# Side-chain replacements in a minibinder against a ChsH2 OB-fold protein

The target is the ChsH2 C-terminal OB-fold domain-containing protein from Vineibacter terrae.

Target sequence: MSAPAIDLVDQIWPGLMGADAAGAYLVGGRCASCGAVSLGLRDVCARCWSSGGMEAVPIGRTGRLYSATLVHQVPEGFDAPFLAGYVDLPEGLRAFAHIGLGAARPAIGGDVVLQVAPIRKGKDGRMLSGPLYVAAGATSSGPQPEGDAP

Starting binder: GYEDFTEEELEEFEKFLDFAIGFLKDFKENNPKAVFTKEDIYNDLWFLLSLYADGEQFEILKRALDVLGDEAAEIILEALKNQ

Backbone model:
Amino acid sequence: MSAPAIDLVDQIWPGLMGADAAGAYLVGGRCASCGAVSLGLRDVCARCWSSGGMEAVPIGRTGRLYSATLVHQVPEGFDAPFLAGYVDLPEGLRAFAHIGLGAARPAIGGDVVLQVAPIRKGKDGRMLSGPLYVAAGATSSGPQPEGDAP
Amino acid sequence: GYEDFTEEELEEFEKFLDFAIGFLKDFKENNPKAVFTKEDIYNDLWFLLSLYADGEQFEILKRALDVLGDEAAEIILEALKNQ
């Protein structure tokens, strides 16, 4: 019997996240032609542009924060501002993702861990879940707007 | 190519690309050492699409990104160089 699964319905990108005994992971696509890894299963490889050869692989359980910024200009369904940035993943991908705020906020260059969190409200009013990277060892809630804007 | 899409779908894709350009320009201004490759920008577009759209709109724009993403990433790369 496998470990209990994390409830991952209503994702910002259907099938973007999964879970197993080691916890939450992102579903990545590995290109059979060139070996490049991308975020999410896609039809077309971002490196070599071949199609039809992407294989699902778990990625991004941990990483290192490369850069982050507060985002003030937001689409409908978001509470502004939110923190987003690049995370360097051990699988060789630099992934753009939501970054934790408050006590969960990592330092630039610091180690981060993937969580499942509410990210935005969909058009039907349900909260959509997605990836959130938080400082390693931190406990966090979902992304939240900062009190002060830059 | 472009002939696979209605005029309305292309207008929506263009609005998405305008959002993405603005987003990435702001990001670059706050992170001046960030380097953007075409591969980076194409990957970023998939993240930004998941923030921008859901439901039927997501599927329409996803299809546009699959077909036009190479050209879109090139356009955005050039836009980020011209400040």

All structures and binding effects here are computed, and only experiments could confirm them.

## Trial 1

Binder Asn43 to Glu and Trp46 to Met change helix 2 of the starting design, the first template. Asn43 hydrogen-bonds to target Arg42, and Trp46 lies against target Trp13 and Arg42. The variant ranks worse. Glu43 forms a salt bridge with Arg42, but Met46 reaches only Trp13, and binder Glu39 loses its salt bridge to target Arg47. These losses may outweigh the new charge pair.

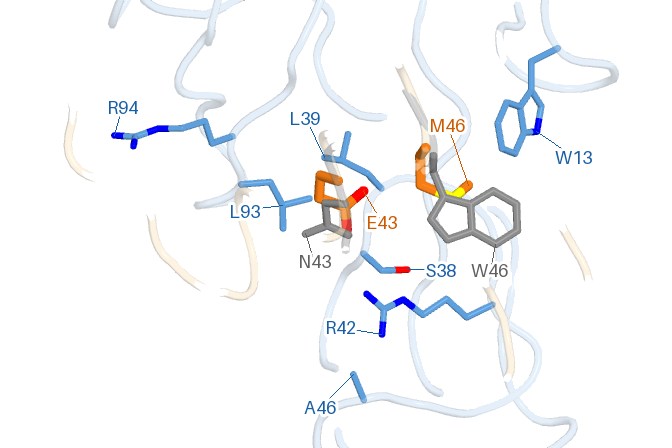
Asn43 to Glu and Trp46 to Met near target Trp13 and Arg42, with old side chains gray, new ones orange and target residues blue. Each close-up shows one of several predicted models, with close polar atoms joined by dashes; the text counts only contacts that most of the models share.

## Trial 2

Glu39 to Tyr and Phe47 to Val replace helix 2 residues that touch target Ala46 and Arg47, and target Phe96 and Ala97, respectively. Predicted binding is worse. Tyr39 hydrogen-bonds to the target's Val37 backbone but gives up the Arg47 salt bridge. Val47 meets target Leu39 and Phe96, though it probably fills less of this hydrophobic site.

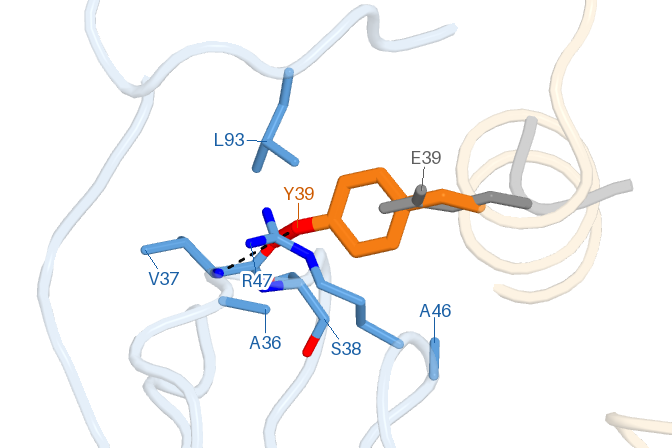
Glu39 to Tyr beside target Val37, Ala46, Arg47 and Leu93.

## Trial 3

Phe19 to Met removes a helix 1 ring resting on target Pro75, while Glu39 to Gln neutralizes the partner of target Arg47. This pair ranks worse. Met19 finds no lasting contact and Gln39 only grazes target Ala46, so either lost interaction could be responsible.

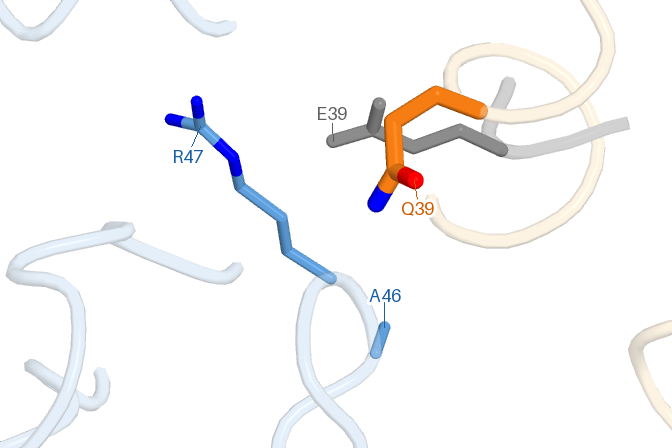
Glu39 to Gln near target Ala46 and Arg47.

## Trial 4

Tyr42 to Asp and Phe47 to Leu remove two rings from helix 2, the first against target Ala46 and Trp49, the second against target Phe96 and Ala97. The design is predicted to bind worse. Asp42 pairs with target Arg42, and Leu47 touches target Leu39 and Phe96. A salt bridge may be poor compensation for lost aromatic surface.

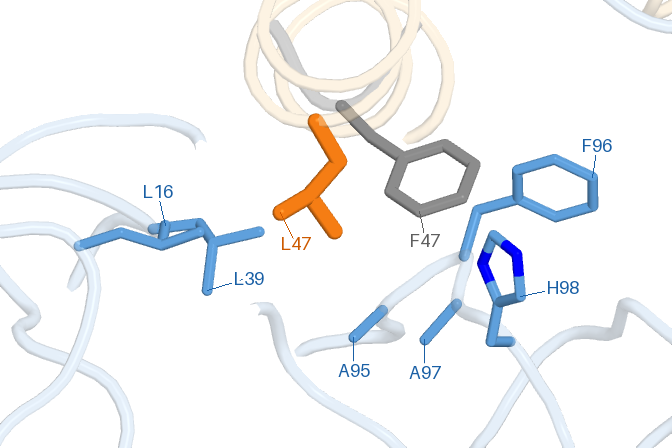
Phe47 to Leu among target Leu39, Phe96 and Ala97.

## Trial 5

Ser50 to Asn alters a helix 2 residue beside target Ile12, Trp13 and Arg120. Gln57 to Glu, in helix 3, alters a hydrogen-bond partner of target Lys123. The result ranks worse. Asn50 keeps the same contacts and Glu57 gains a salt bridge with Lys123, while the binder's bridge to target Arg47 disappears. The contacts give no clear explanation.

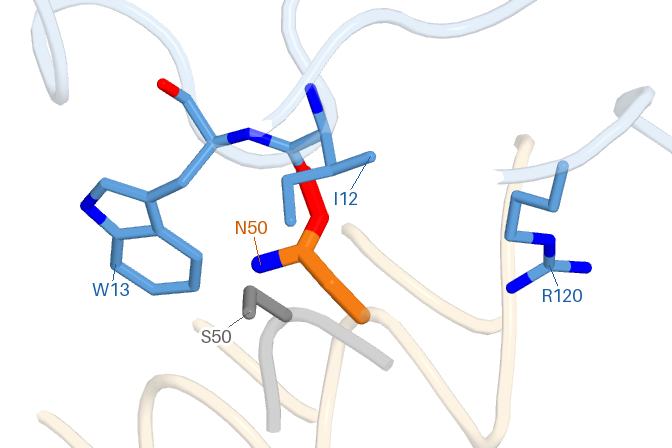
Ser50 to Asn beside target Ile12, Trp13 and Arg120.

## Trial 6

Asn31 to Leu changes a loop residue that skims target Ser67 to Thr69, and Asn43 to Tyr changes one hydrogen-bonded to target Arg42. Together they rank worse. Leu31 meets target Ser67 and Tyr86, and Tyr43 meets target Leu39 and Leu93. However, binder Phe27, Tyr42 and Trp46 each lose some contact, suggesting that the added bulk disturbs the fit.

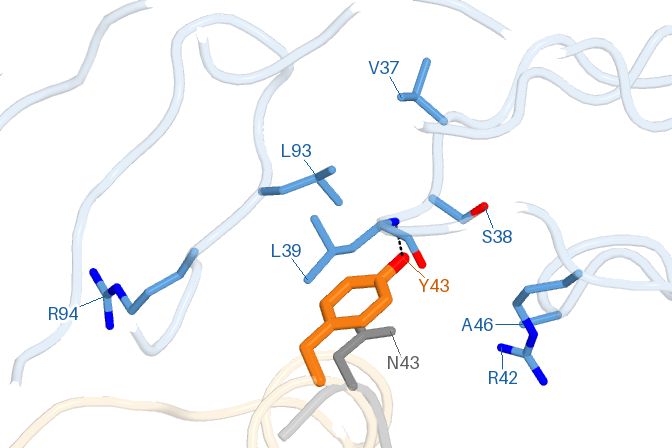
Asn43 to Tyr near target Leu39, Arg42 and Leu93.

## Trial 7

Phe23 to Trp enlarges a helix 1 ring touching target Val71 and Phe96. Asp70 to Lys reverses a helix 3 charge beside target Trp49. This design is predicted to bind better and becomes the template. Trp23 lies against target Ala84 and Phe96, while Lys70 stays on Trp49. Binder Leu24 also reaches Phe96, and binder Asp66 no longer sits close to the like-charged target Asp43. Fuller packing or reduced repulsion could account for the gain.

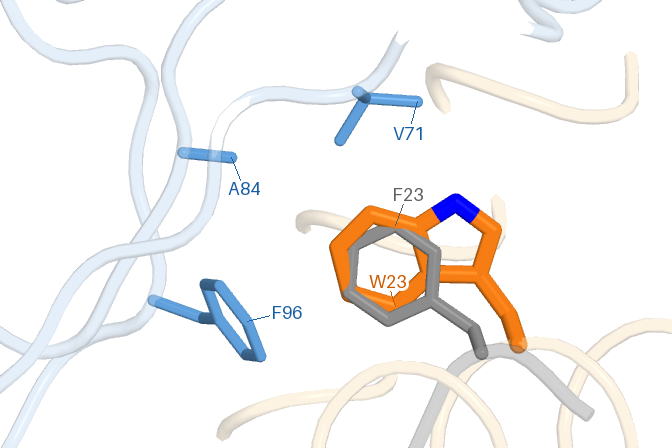
Phe23 to Trp among target Val71, Ala84 and Phe96.

## Trial 8

Asp40 to Gln and Asn43 to Glu both sit in helix 2. Asp40 hardly reaches target Tyr86 and Arg94, while Asn43 now touches target Leu39 and bonds to its backbone. The pair ranks better and is carried forward.

Gln40 rests on Tyr86 and hydrogen-bonds to the Arg94 backbone. Glu43 keeps the Leu39 bond and adds a hydrogen bond to target Ser38 and a salt bridge with target Arg42. The longer side chains seem to reach polar partners more easily. Glu43 also appeared in trial 1, so its value may depend on its neighbors, or Gln40 may supply the gain.

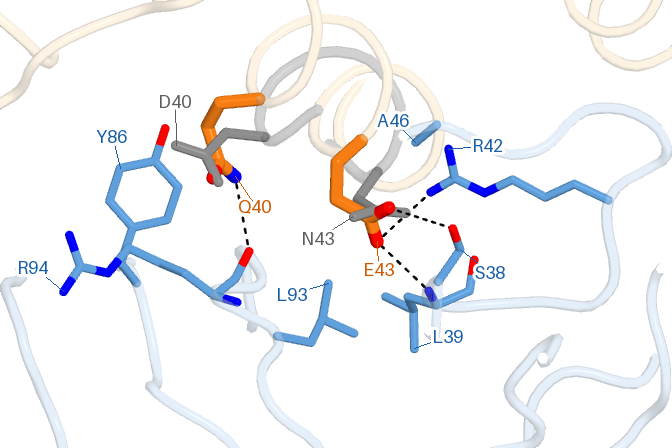
Asp40 to Gln and Asn43 to Glu near target Ser38, Arg42, Tyr86 and Arg94.

## Trial 9

Phe27 to His changes a helix 1 ring lying across target Thr69, Gly85, Tyr86 and Phe96. Asp44 to Glu lengthens a helix 2 residue hydrogen-bonded to that Tyr86. The variant is predicted to bind worse. Glu44 preserves its contacts, but His27 retains only Thr69 and Phe96. The smaller, more polar ring probably covers these target strands less well.

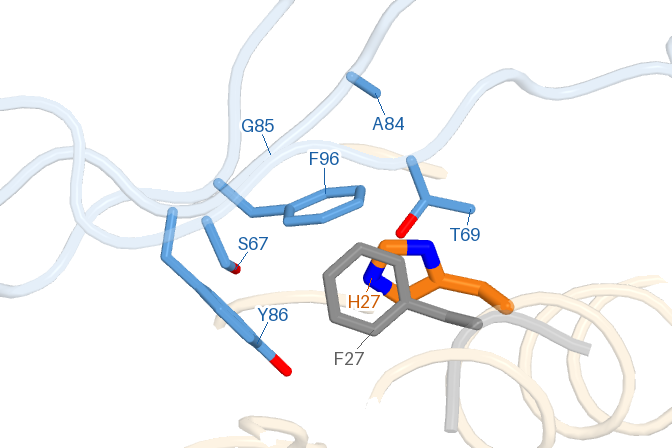
Phe27 to His over target Thr69, Gly85, Tyr86 and Phe96.

## Trial 10

Phe47 to Trp enlarges the ring against target Phe96, Ala97 and His98, and Lys70 to Met uncharges the residue beside target Trp49. The ranking is far worse. Trp47 shifts toward target Leu16 and Pro131, keeping Phe96, while Met70 loses steady contact. Binder Leu24, Lys38 and Tyr42 also shed contacts. The indole may be too bulky, though its effect is not isolated.

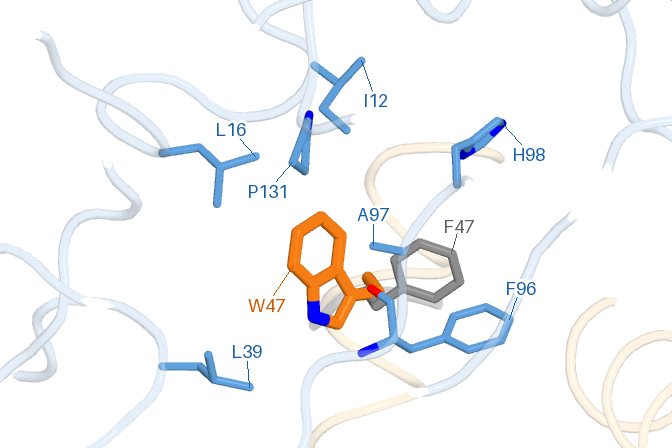
Phe47 to Trp among target Leu16, Phe96, His98 and Pro131.

## Trial 11

Trp46 to Gly strips away the side chain against target Trp13 and Arg42. Asp54 to Glu extends a loop residue bonded to the target's Lys123 backbone. Predicted binding is better, and this becomes the template.

Gly46 makes little contact, while Glu54 keeps the bond and also lies against target Gly122 and Lys123. Binder Lys62 gains a hydrogen bond to the target's Leu41 backbone. Glycine usually destabilizes helices, but removing the indole may let the surfaces settle together. The longer Glu54 could equally be responsible.

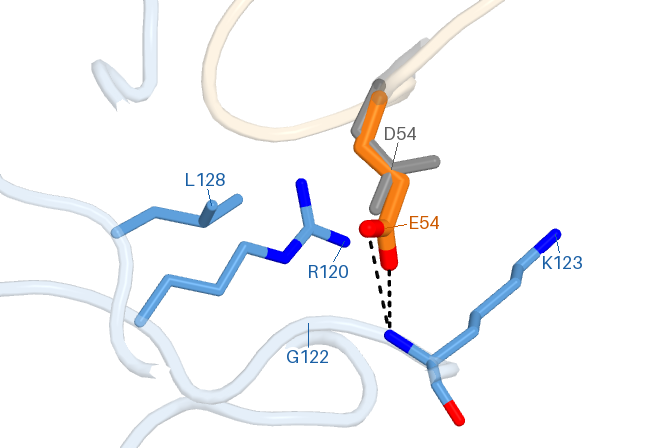
Asp54 to Glu beside target Gly122 and Lys123.

## Trial 12

Ser50 to Asp puts a charge beside target Ile12, and Phe58 to Leu shrinks a helix 3 residue touching target Trp13 and Pro14. The design is predicted to bind far worse. Both new residues touch Trp13, but their predecessors' contacts with Ile12 and Pro14 are gone. Burying a carboxylate in this nonpolar patch is probably costly, and losing the ring may compound it.

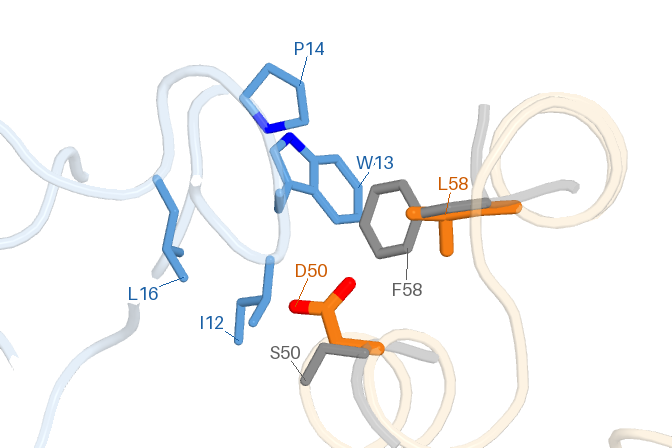
Ser50 to Asp and Phe58 to Leu near target Ile12, Trp13 and Pro14.

## Trial 13

Gly46 to Pro and Tyr52 to His change helix 2 residues with only glancing contacts, to target Trp13 and Arg42 and to target Arg120, respectively. This variant ranks worse. His52 remains peripheral. Pro46 touches Trp13 and Arg42, but binder Glu43 loses its bonds to that arginine. Proline lacks a backbone hydrogen-bond donor and may distort the helix.

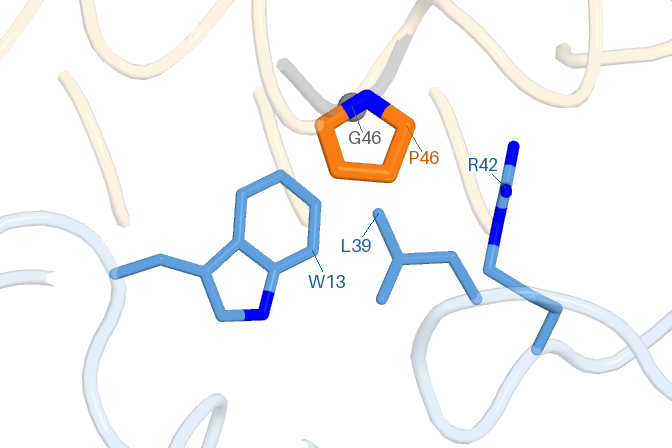
Gly46 to Pro beside target Trp13 and Arg42.

## Trial 14

Trp23 to Phe restores the original ring at a position now touching target Val71, Phe82 and Ala84. Leu45 to Met changes a helix 2 residue without lasting target contact. The ranking is about the same, so the template stays. Phe23 meets target Val71 and Phe96, and Met45 stays off the interface. Either ring seems adequate, which cautions against crediting trial 7 to tryptophan alone.

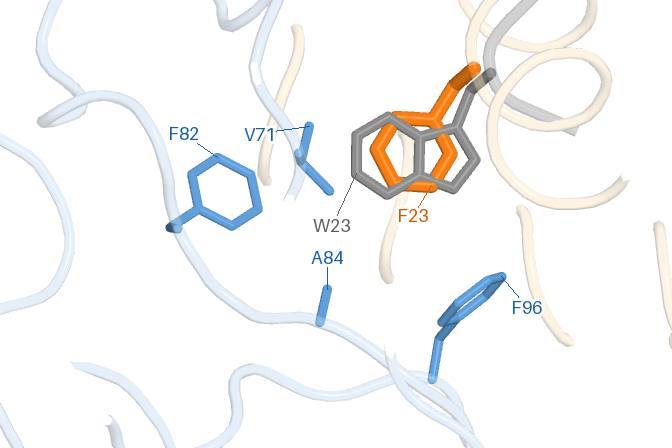
Trp23 to Phe among target Val71, Phe82, Ala84 and Phe96.

## Trial 15

Phe27 to Tyr and Phe47 to Tyr add hydroxyls to the rings that flank target Phe96, near target Tyr86 and His98, respectively. Predicted binding is essentially unchanged, and neither replacement is kept. Both rings retain their contacts, with Tyr27 adding hydrogen bonds around target Ser67 and Tyr47 bonding to His98. These bonds may only repay the cost of taking the hydroxyls out of water.

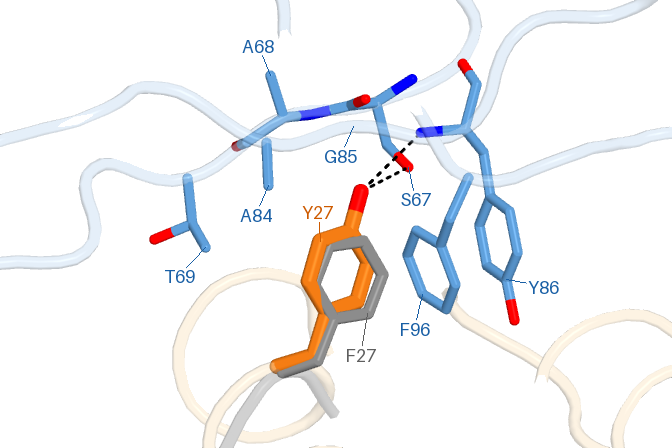
Phe27 to Tyr near target Ser67, Ala68, Tyr86 and Phe96.

## Trial 16

Glu43 to Gln neutralizes the partner of target Ser38 and Arg42, while Asp66 to Glu lengthens a helix 3 acid that is again near target Asp43. The variant ranks level with the template, which stays. Gln43 loses its salt bridge but bonds to the target's Val37 and Leu39 backbone, and Glu66 remains beside the like charge. Binder Glu39 regains its bridge to target Arg47, possibly compensating.

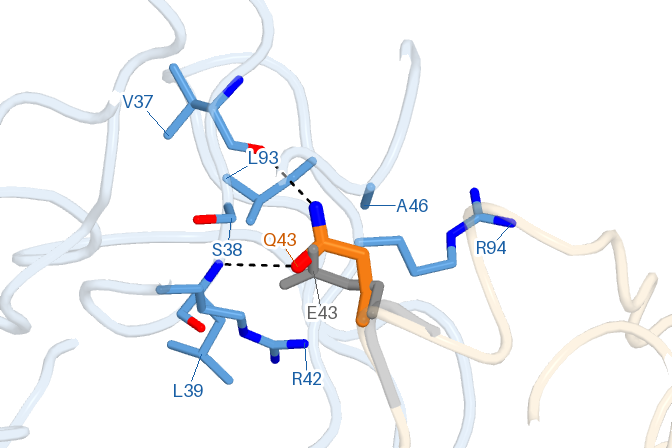
Glu43 to Gln near target Val37, Ser38, Leu39 and Arg42.

## Trial 17

Glu43 to Asn shortens the residue bonded to target Ser38, Leu39 and Arg42, and Lys70 to Glu reverses the charge beside target Trp49. The ranking hardly moves, and the template is retained. Asn43 keeps the Leu39 backbone bond, Glu70 still touches Trp49, and binder Glu39 again pairs with target Arg47. Neither original charge appears essential.

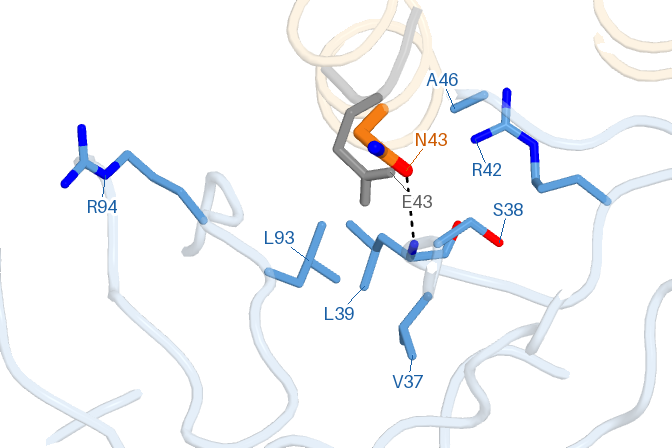
Glu43 to Asn near target Ser38, Leu39, Arg42 and Leu93.

## Trial 18

Lys25 to Ile changes a helix 1 residue with no stable target contact. Tyr42 to Phe removes the hydroxyl from a ring among target Arg42, Val44, Ala46 and Trp49. Predicted binding stays about the same, and the pair is not adopted. Ile25 remains off the interface. Phe42 loses the hydrogen bond to the Val44 backbone but keeps its packing, suggesting that the ring matters more than the hydroxyl.

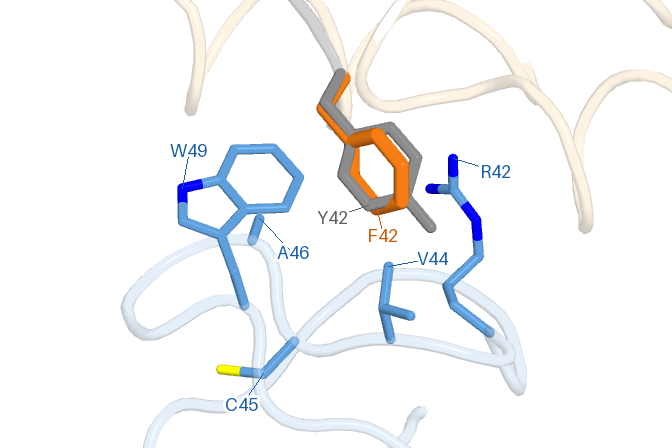
Tyr42 to Phe among target Arg42, Val44, Ala46 and Trp49.

## The final design

The best design comes from trial 11 and carries Phe23 to Trp, Asp40 to Gln, Asn43 to Glu, Trp46 to Gly, Asp54 to Glu and Asp70 to Lys. It ranks far better than the start, and its interface is predicted with confidence.

Final binder: GYEDFTEEELEEFEKFLDFAIGWLKDFKENNPKAVFTKEQIYEDLGFLLSLYAEGEQFEILKRALDVLGKEAAEIILEALKNQ

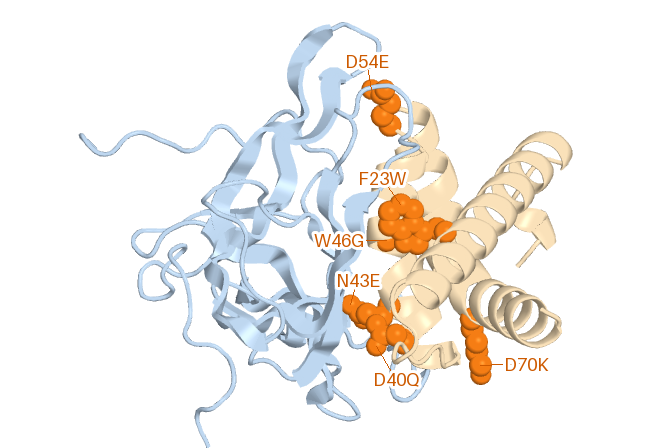
The final complex, with the target pale blue, the binder pale orange and side chains that differ from the start as orange spheres.

## What the target wants

Because replacements came in pairs, individual preferences are inferences. The predictions favor aromatic coverage of the target strands around Tyr86 and Phe96, with Trp or Phe at binder position 23 and Phe or Tyr at 27 and 47. They also favor Tyr or Phe at 42, against the target loop bearing Trp49, and Phe58 against target Trp13 and Pro14.

The favored polar residues include binder Gln40 and Asp44 near target Tyr86, Glu, Gln or Asn at 43 to bond with the target's Leu39 backbone, and Glu54 beside target Lys123. Small residues suit positions 46 (Gly) and 50 (Ser), and either charge is tolerated at 70.

The predictions argue against Val, Leu or Trp at 47, His at 27, Asp at 42 or 50, Leu at 58 and Pro at 46. Replacing binder Glu39 also accompanied worse rankings. Extra hydrogen bonds or salt bridges are no guarantee of a predicted gain, especially when aromatic packing is given up for them.